# A minibinder against a Chloroflexota flavin reductase family protein

The target was a flavin reductase family protein from Chloroflexota.

Target sequence: MDSQVFKNIMSRWLTGISVITTNYEGEIQGFTANSFASVSIDPFLISMSVGKTLYAGDLIQKSGTFAINILTKDQAEWGKLFAGFYSDRENRFENIVYSTTKSGNPILPGVFAWMDCRIYQTVDVGASTLILGEVTDGSFSVEGEPLAYFHRQWGHFVADE

Starting binder: NDEVKEIIRQFKREVEYFKENGVEDEDAYEAIQEFVRKMRKKGVKFDVSEFFEGDDDFGYNVQFYNSNLDDDFKEEIRKLFKELFEELKKKR

Predicted structure:
């Protein structure tokens, strides 16, 4: 199977968009991800896949912690920023007034939900590392709509009548 | 800096080889991973990622993180990845 066929198949899978953040000894980093999934409720586990060419993945493994920032439909610019669309901005947090978790991980203002995680287990899966995170804290908004990603387009959710 | 310059020079030779001979996905991604690993060992902080926007389009990003690396080196690295990803597109 050609890698482009695989990528095209995956583009038909609707996802939300999150920004994963971490802090290692005062250095903060983040990246946009849509591979996040719920894994277990005892313990509270999530999974995400992080490409080995992403510096933040190296930092997460050194830190042992990370936060998941689930974006609202009005936050697509953060989704693009942390995906590297504005690559001339080397400090992507410069104009963001973020709060921090007890682990020191950035939480972006006004996100739809967030979770703070510690690494439960990692698995080397070739070009990526699969990270299982144990959820240690979190919050959510009762208002708002998620940022959606479908067929390589950024959008929002419209429920059926 | 001399070690970083040599790492870039070696990667440039690999990209030129791929341009002349074609490239398989596995070989390109292996070369990318090795380049990134070597550069990180020298304290150069950057990402290489692919993204998709719109039908059948894909792109790539080279993102530096407050690096003290000279702008000329950053531009050379960006150019090399542009050339490599254009080569990967050709086999489609």
């Amino acid at each position: 199977m050609d890698s482009q066929v695989f990528k095209n198949i995956m583009s038909r899978w609707l996802t939300g968009i999150s920004v994963i953040t971490t802090n290692y000894e005062g250095e903060i980093q983040g990246f946009t991800a849509n591979s996040f999934a719920s894994v277990s409720i005892d313990p509270f586990l999530i999974s995400m896949s992080v490409g080995k060419t992403l510096y933040a993945g190296d930092l997460i493994q050194k830190s042992g912690t990370f936060a998941i920032n689930i974006l609202t439909k009005d936050q697509a610019e953060w989704g693009k920023l942390f995906a590297g669309f504005y690559s001339d901005r080397e400090n992507r947090f410069e104009n963001i007034v973020y709060s921090t978790t007890k682990s020191g991980n950035p939480i972006l203002p006004g996100v739809f939900a967030w979770m703070d995680c510690r690494i439960y287990q990692t698995v080397d899966v070739g070009a990526s590392t699969l990270i299982l995170g144990e959820v240690t804290d979190g919050s959510f908004s009762v208002e708002g709509e998620p940022l959606a990603y479908f067929h390589r387009q950024w959008g929002h959710f419209v429920a059926d009548e | 800096n001399d070690e970083v310059k040599e790492i870039i020079r070696q990667f440039k030779r690999e990209v030129e080889y791929f341009k002349e001979n074609g490239v398989e996905d596995e070989d390109a991604y292996e070369a990318i991973q090795e380049f990134v690993r070597k550069m990180r060992k020298k304290g150069v902080k950057f990402d290489v990622s692919e993204f998709f926007e719109g039908d059948d389009d894909f792109g790539y990003n080279v993102q530096f993180y407050n690096s003290n690396l000279d702008d000329d080196f950053k531009e050379e690295i960006r150019k090399l990845f542009k050339e490599l990803f254009e080569e990967l597109k050709k086999k489609r």

Every structure and effect here came from computing and comparing predicted interfaces, not from measurement.

## The two strands and their neighbors

Round one, Phe52Glu, was predicted to favor binding. On the binder's first strand, Phe52 had rested against the target's Lys7 and Arg152, with a backbone hydrogen bond to Tyr149. Glutamate lost that bond, but kept both packing contacts and added a salt bridge to Arg152. An acid plausibly suited these two positive neighbors better than a ring did. This variant became the running best.

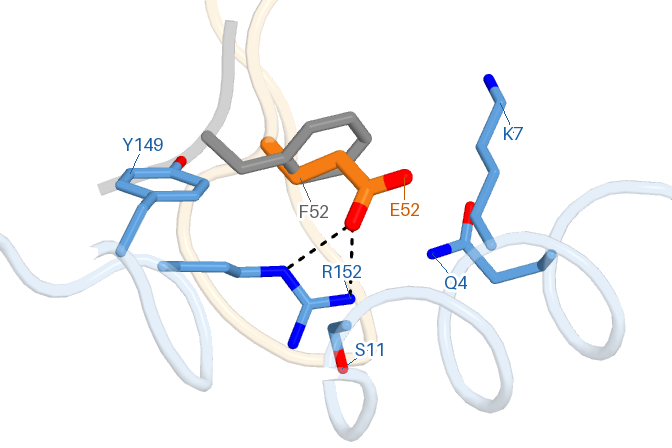
Phe52Glu near the target's Lys7, Tyr149 and Arg152, with the old side chain gray, the new one orange and target residues blue. These views use one predicted model apiece and draw its polar contacts as dashes; a bond that most other predictions lack is treated as absent in the text.

Relative to the running best, round two's Ile32Arg, Lys45Tyr and Tyr65Ala made the predicted interaction far weaker. Position 32, on the second helix, lost its faint contact with the target's Thr53. Tyr45 still lay against the target's Tyr55, but could not replace lysine's salt bridge to Glu27. On the second strand, Tyr65 had packed against the target's Gln29, Tyr55 and Arg92, and hydrogen-bonded to that arginine; alanine reached only Tyr55. The binder also shifted position. No single mutation could be blamed, and all were dropped.

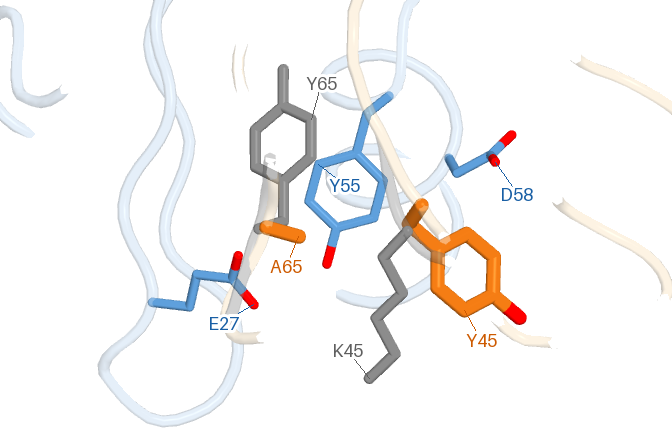
Tyr65Ala and Lys45Tyr near the target's Glu27, Tyr55 and Asp58, with the old binder laid onto the new pose.

Round three tested Tyr65Val alone, and the predicted outcome was a large loss of affinity. Valine only grazed the target's Gln29, Tyr55 and Glu90, and the contacts of position 65 with the target's Arg92 disappeared. A short, branched side chain apparently could not span the surface that the ring had covered. Tyrosine stayed.

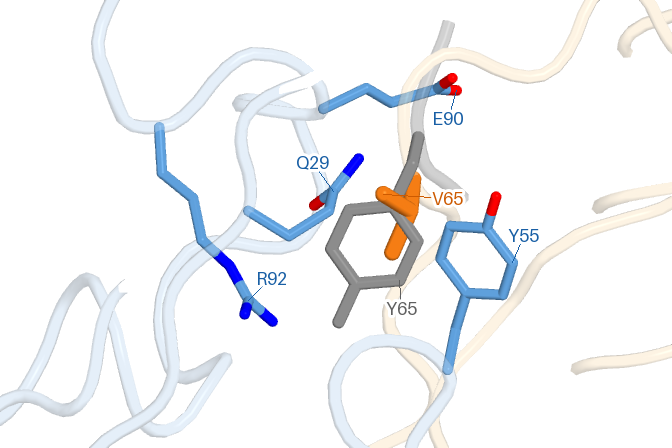
Tyr65Val beside the target's Gln29, Tyr55, Glu90 and Arg92.

In round four, Phe51Pro, Glu53Gln and Asp55Gly rendered the binder less potent in the prediction. Proline gave up the packing against the target's Phe85, while Gln53 found Tyr149. The binder's loop residue Asp55 had made salt bridges to the target's Arg12 and Arg152, and backbone hydrogen bonds to Gln4 and Asn8; glycine held none of these, and the binder moved. Lost charge pairing or a proline disturbing the strand could each have contributed. The set was discarded.

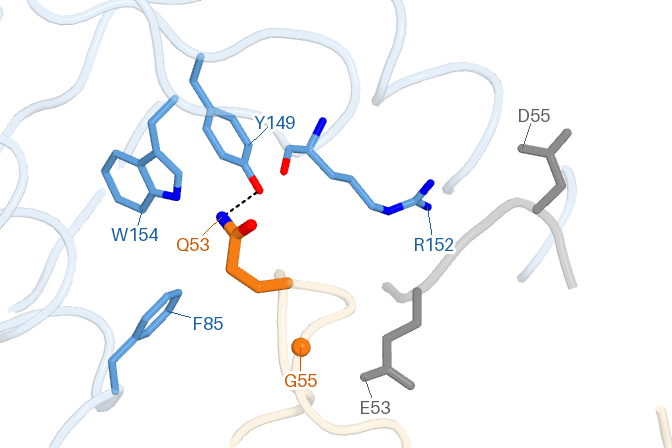
Asp55Gly and Glu53Gln near the target's Phe85, Tyr149, Arg152 and Trp154, with the old binder laid onto the new pose.

## The loop facing target Glu90, and the first strand

Round five's Ser67Ala variant was expected to bind about as strongly as the running best. This loop position hydrogen-bonded to the target's Glu90 through its backbone, which alanine did equally well, so the hydroxyl seemed dispensable. Like every mutation that left the prediction level, it was not carried forward.

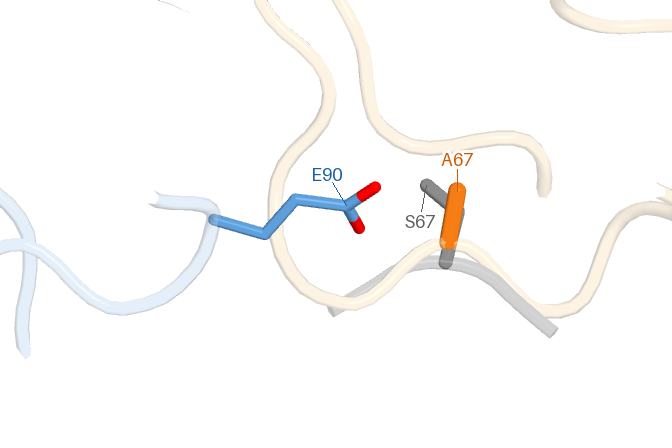
Ser67Ala beside the target's Glu90.

Following Asn66Tyr and Arg78His in round six, the modelled complex was less stable. Tyr66 kept the backbone bond to the target's Glu90, and traded packing there for packing and a hydrogen bond with Asn91. His78, on the third helix, lost arginine's slight contact with the target's Ser87. Elsewhere, the binder's Asn61 and Phe64 lost contacts while other residues gained some, so the cause was unclear. Neither mutation was kept.

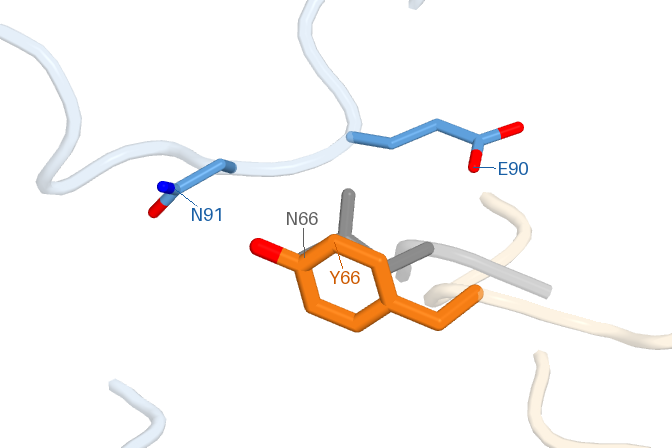
Asn66Tyr beside the target's Glu90 and Asn91.

Round seven, Glu53Ile, had essentially no predicted effect. Glutamate had only brushed the target's Arg152, and isoleucine made no lasting contact. Although next in sequence to the binder's Glu52, this position apparently contributed little.

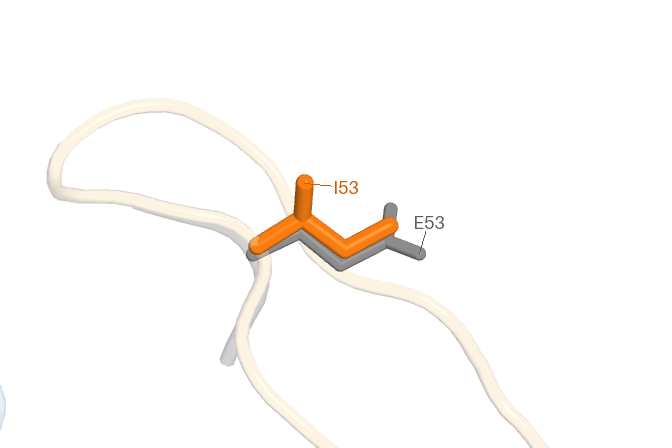
Glu53Ile, with no target residue close enough to be drawn.

## The second helix and second strand

Round eight combined Tyr29Leu, Val62Leu and Tyr65Phe, and the computed interaction was weaker than that of the running best. Position 29 exchanged a light touch on the target's Lys7 for one on Ala127, and position 62 remained marginally in contact with Ser87. Phe65 preserved the ring's packing against the target's Gln29, Tyr55 and Arg92, but lacked the hydroxyl for a hydrogen bond. These modest differences did not single out a cause, and the combination was set aside.

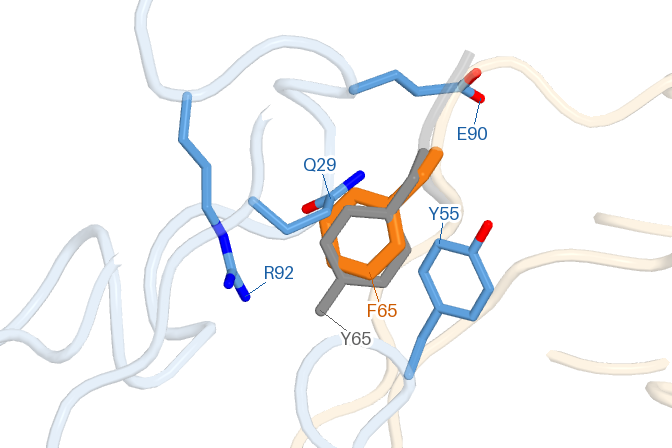
Tyr65Phe among the target's Gln29, Tyr55, Glu90 and Arg92.

For round nine's Arg40Phe, Phe51His and Tyr65Phe, the prediction was a gain of affinity. On the second helix, Arg40 had packed against the target's Thr53, Tyr55 and Asp58, with a hydrogen bond to the Thr53 backbone and a salt bridge to Asp58. Phenylalanine surrendered those polar bonds and lay across Thr53, Leu54 and Tyr55, a largely nonpolar stretch that plausibly suited a ring. His51 still leaned on the target's Phe85, and Phe65 kept its three packing partners. Nearby, the binder's Asp47 gained a salt bridge to the target's Arg92, and Val48 regained backbone pairing with Thr53.

The credit could not be divided, but with Tyr65Phe present in both this round and the previous one, the hydroxyl was evidently not essential. All three mutations entered the running best.

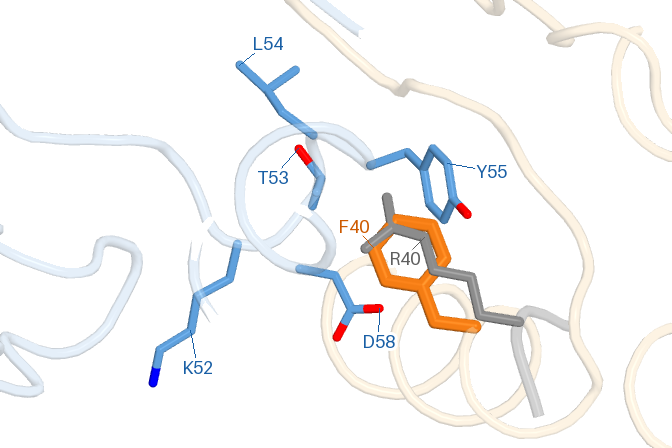
Arg40Phe against the target's Lys52, Thr53, Leu54, Tyr55 and Asp58.

In round ten, Asn61Ser and Gln63Thr made the binder a more potent one, as modelled. Both shortened side chains on the second strand. Ser61 kept the hydrogen bond to the target's Gly84 backbone, without asparagine's packing. Thr63 stayed against the target's Ser87, but lost glutamine's packing on Arg92 and its bonds to the Ser87 and Arg89 backbones. The contacts did not explain the gain; perhaps compact residues fitted this loop more easily, or threonine's preference for strands helped. The pair joined the running best.

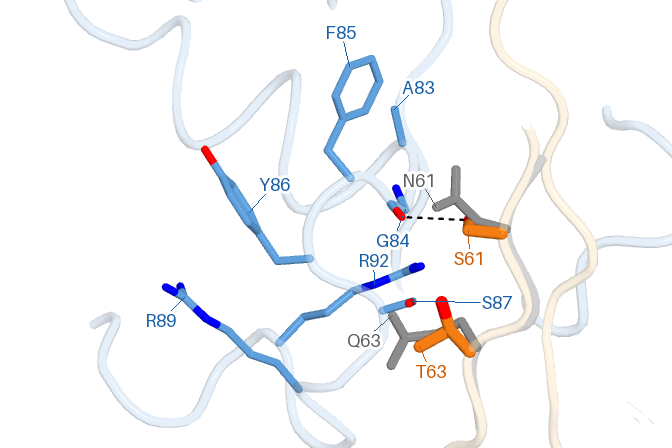
Gln63Thr and Asn61Ser along the target's loop, including Gly84, Ser87, Arg89 and Arg92.

## The acidic loop and the first strand

Round eleven's Asp55Glu variant was predicted to bind about as well as the running best. The longer acid kept the salt bridge to the target's Arg12 and the backbone bonds to Gln4 and Asn8, and exchanged the Arg152 salt bridge for a hydrogen bond to His151. Either acid seemed to suit this basic patch.

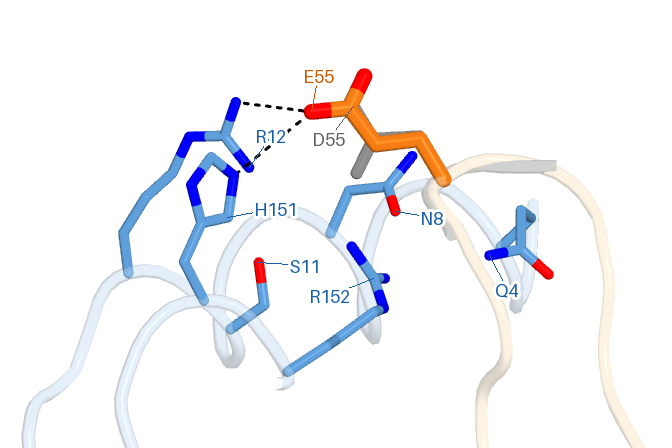
Asp55Glu among the target's Gln4, Asn8, Arg12, His151 and Arg152.

After Phe46Met and Ser49Val in round twelve, the computed complex was about equally stable. Phe46 had skimmed the target's Thr53 and Tyr55, whereas Met46 made a backbone-to-backbone hydrogen bond with Tyr55. Valine, like serine, lay at the fringe of the target's Leu54 and Ala83. The binder's Gly54 lost its backbone bond to Arg152, and the changes yielded no net benefit.

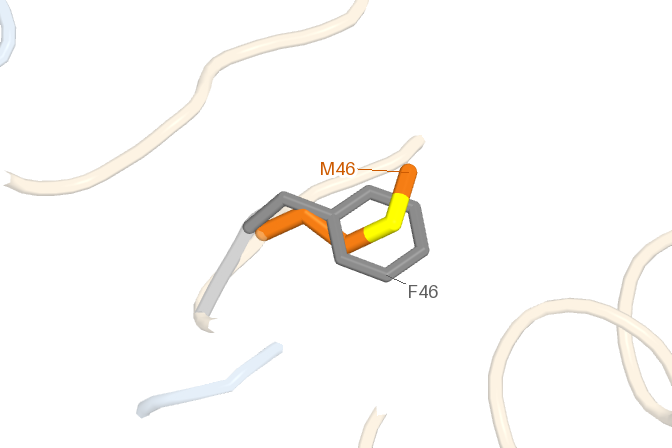
Phe46Met, with no target residue close enough to be drawn.

Round thirteen brought Glu20Ala, Ser49Val and Asp55Glu, with no appreciable effect on predicted binding. Position 20, on the first helix, was out of steady contact before and after. Val49 remained peripheral, and Glu55 again paired with the target's Arg12 and His151, consistent with the earlier tolerance of both mutations.

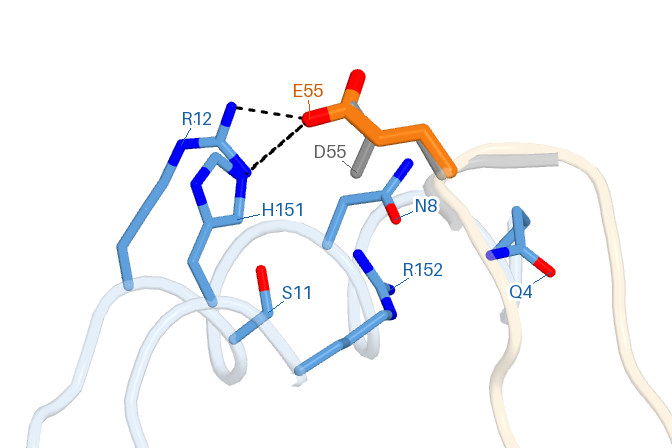
Asp55Glu near the target's Asn8, Arg12, His151 and Arg152.

Round fourteen isolated Phe46Met, which left the modelled interaction neither stronger nor weaker. The backbone bond to the target's Tyr55 reappeared, a reminder that an extra hydrogen bond need not improve a design.

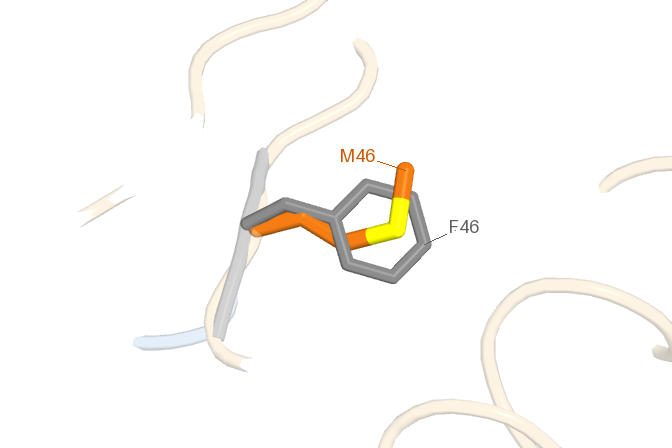
Phe46Met, shown without target residues because none lay close enough.

## The helices and the edges of the interface

For Asp25Gln, Glu52Gln and Thr63His in round fifteen, the predicted result was a loss of affinity. Gln25 kept its hydrogen bond to the target's Ser3 and removed a negative charge near Asp2, which should in principle have helped. Gln52 gained a hydrogen bond to the target's Asn8, but lost the Arg152 salt bridge and the Lys7 packing. His63 still touched the target's Ser87, while neighboring Ser61 lost its bond to Gly84. The loss fitted a preference for an acid at 52 and a compact residue at 63, without separating them. All three were rejected.

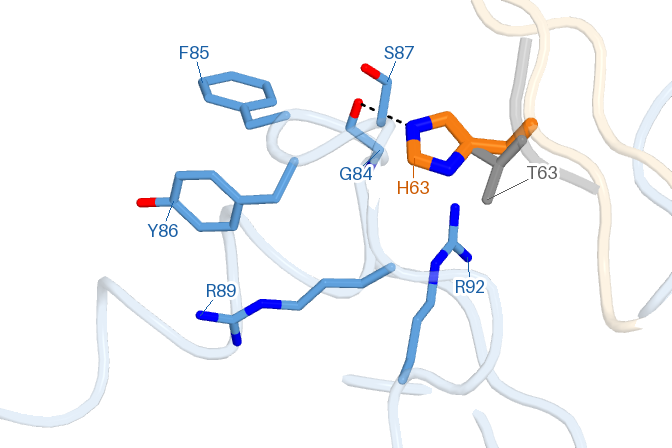
Thr63His beside the target's loop, including Gly84, Ser87, Arg89 and Arg92.

In round sixteen, Arg37Gln left the binder's expected potency about the same. Arginine on the second helix had made no persistent contact, and glutamine reached the backbone of the target's Lys52. The binder's Gln33 also moved its packing from Ala127 to Lys52, apparently an even exchange.

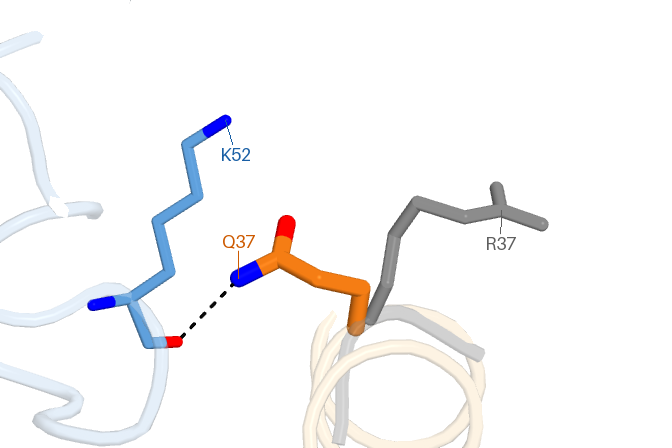
Arg37Gln beside the target's Lys52.

Round seventeen's Glu75Ala variant bound, in the model, about as strongly as the running best. Neither side chain at this third-helix position engaged the target, which probably explained the indifference.

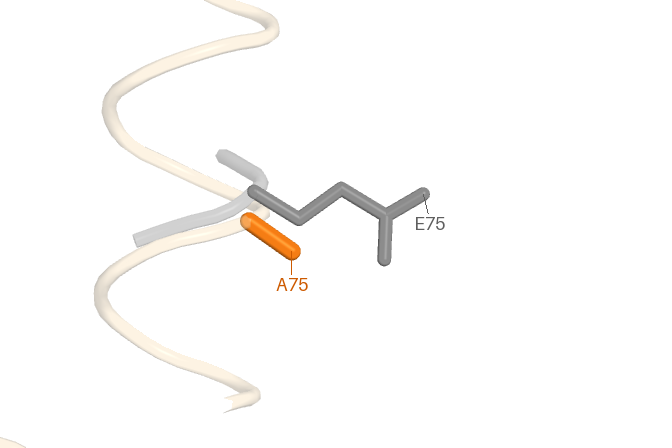
Glu75Ala, with no target residue near enough to be drawn.

Following Tyr29Glu in round eighteen, the predicted stability of the complex hardly changed. Tyrosine had hydrogen-bonded to the target's Lys7; glutamate packed against Ala127 instead of forming a salt bridge. An acid therefore brought no automatic benefit near a lysine.

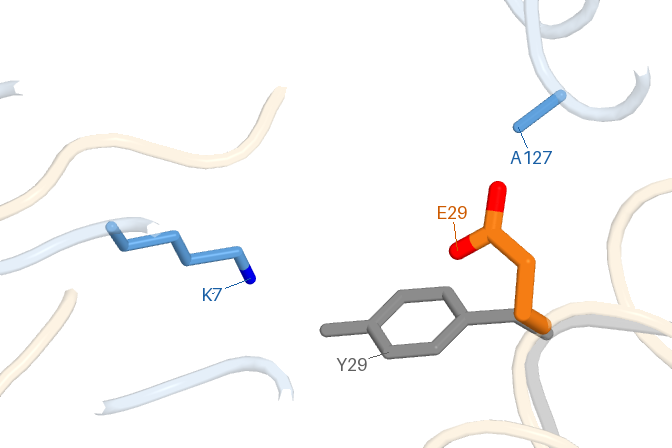
Tyr29Glu near the target's Lys7 and Ala127.

## The whole interface

The overall best was the design from round ten, carrying Arg40Phe, Phe51His, Phe52Glu, Asn61Ser, Gln63Thr and Tyr65Phe. Its predicted binding was far better than that of the start, and its interface was modelled with confidence.

Final binder: NDEVKEIIRQFKREVEYFKENGVEDEDAYEAIQEFVRKMFKKGVKFDVSEHEEGDDDFGYSVTFFNSNLDDDFKEEIRKLFKELFEELKKKR

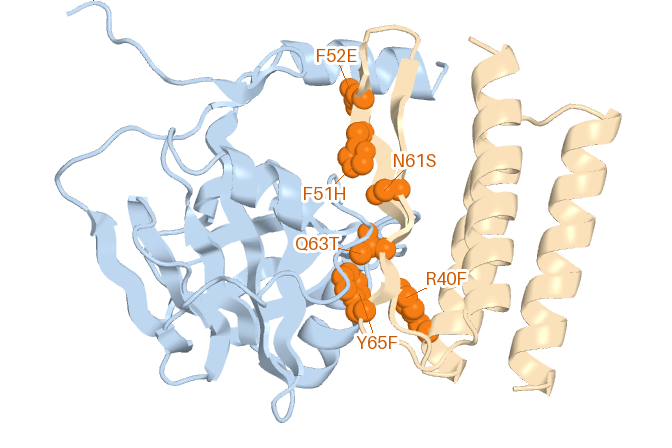
The final complex, with the target pale blue, the binder pale orange and the side chains that differ from the start as orange spheres.

What did this target want? The predictions favored acids at binder positions 52 and 55, facing the target's Lys7, Arg12 and Arg152, with aspartate or glutamate serving at 55. They also favored an aromatic ring at 65, against the target's Gln29, Tyr55 and Arg92. With less certainty, because the mutations came in groups, they favored phenylalanine at 40 over the target's Thr53 to Tyr55, a ring at 51 against Phe85, and small polar residues at 61 and 63 along the Gly84 to Ser87 loop.

Around these, the favored design retained salt bridges from binder Lys45, Asp47, Glu50 and Lys74 to target Glu27, Arg92, Lys7 and Glu90, respectively, along with backbone pairing between binder Val48 and target Thr53. The predictions argued most clearly against shrinking position 65, and more tentatively against neutralizing 52 or 55, placing proline at 51, or enlarging 63 or 66. Peripheral mutations, even those adding a hydrogen bond, offered little.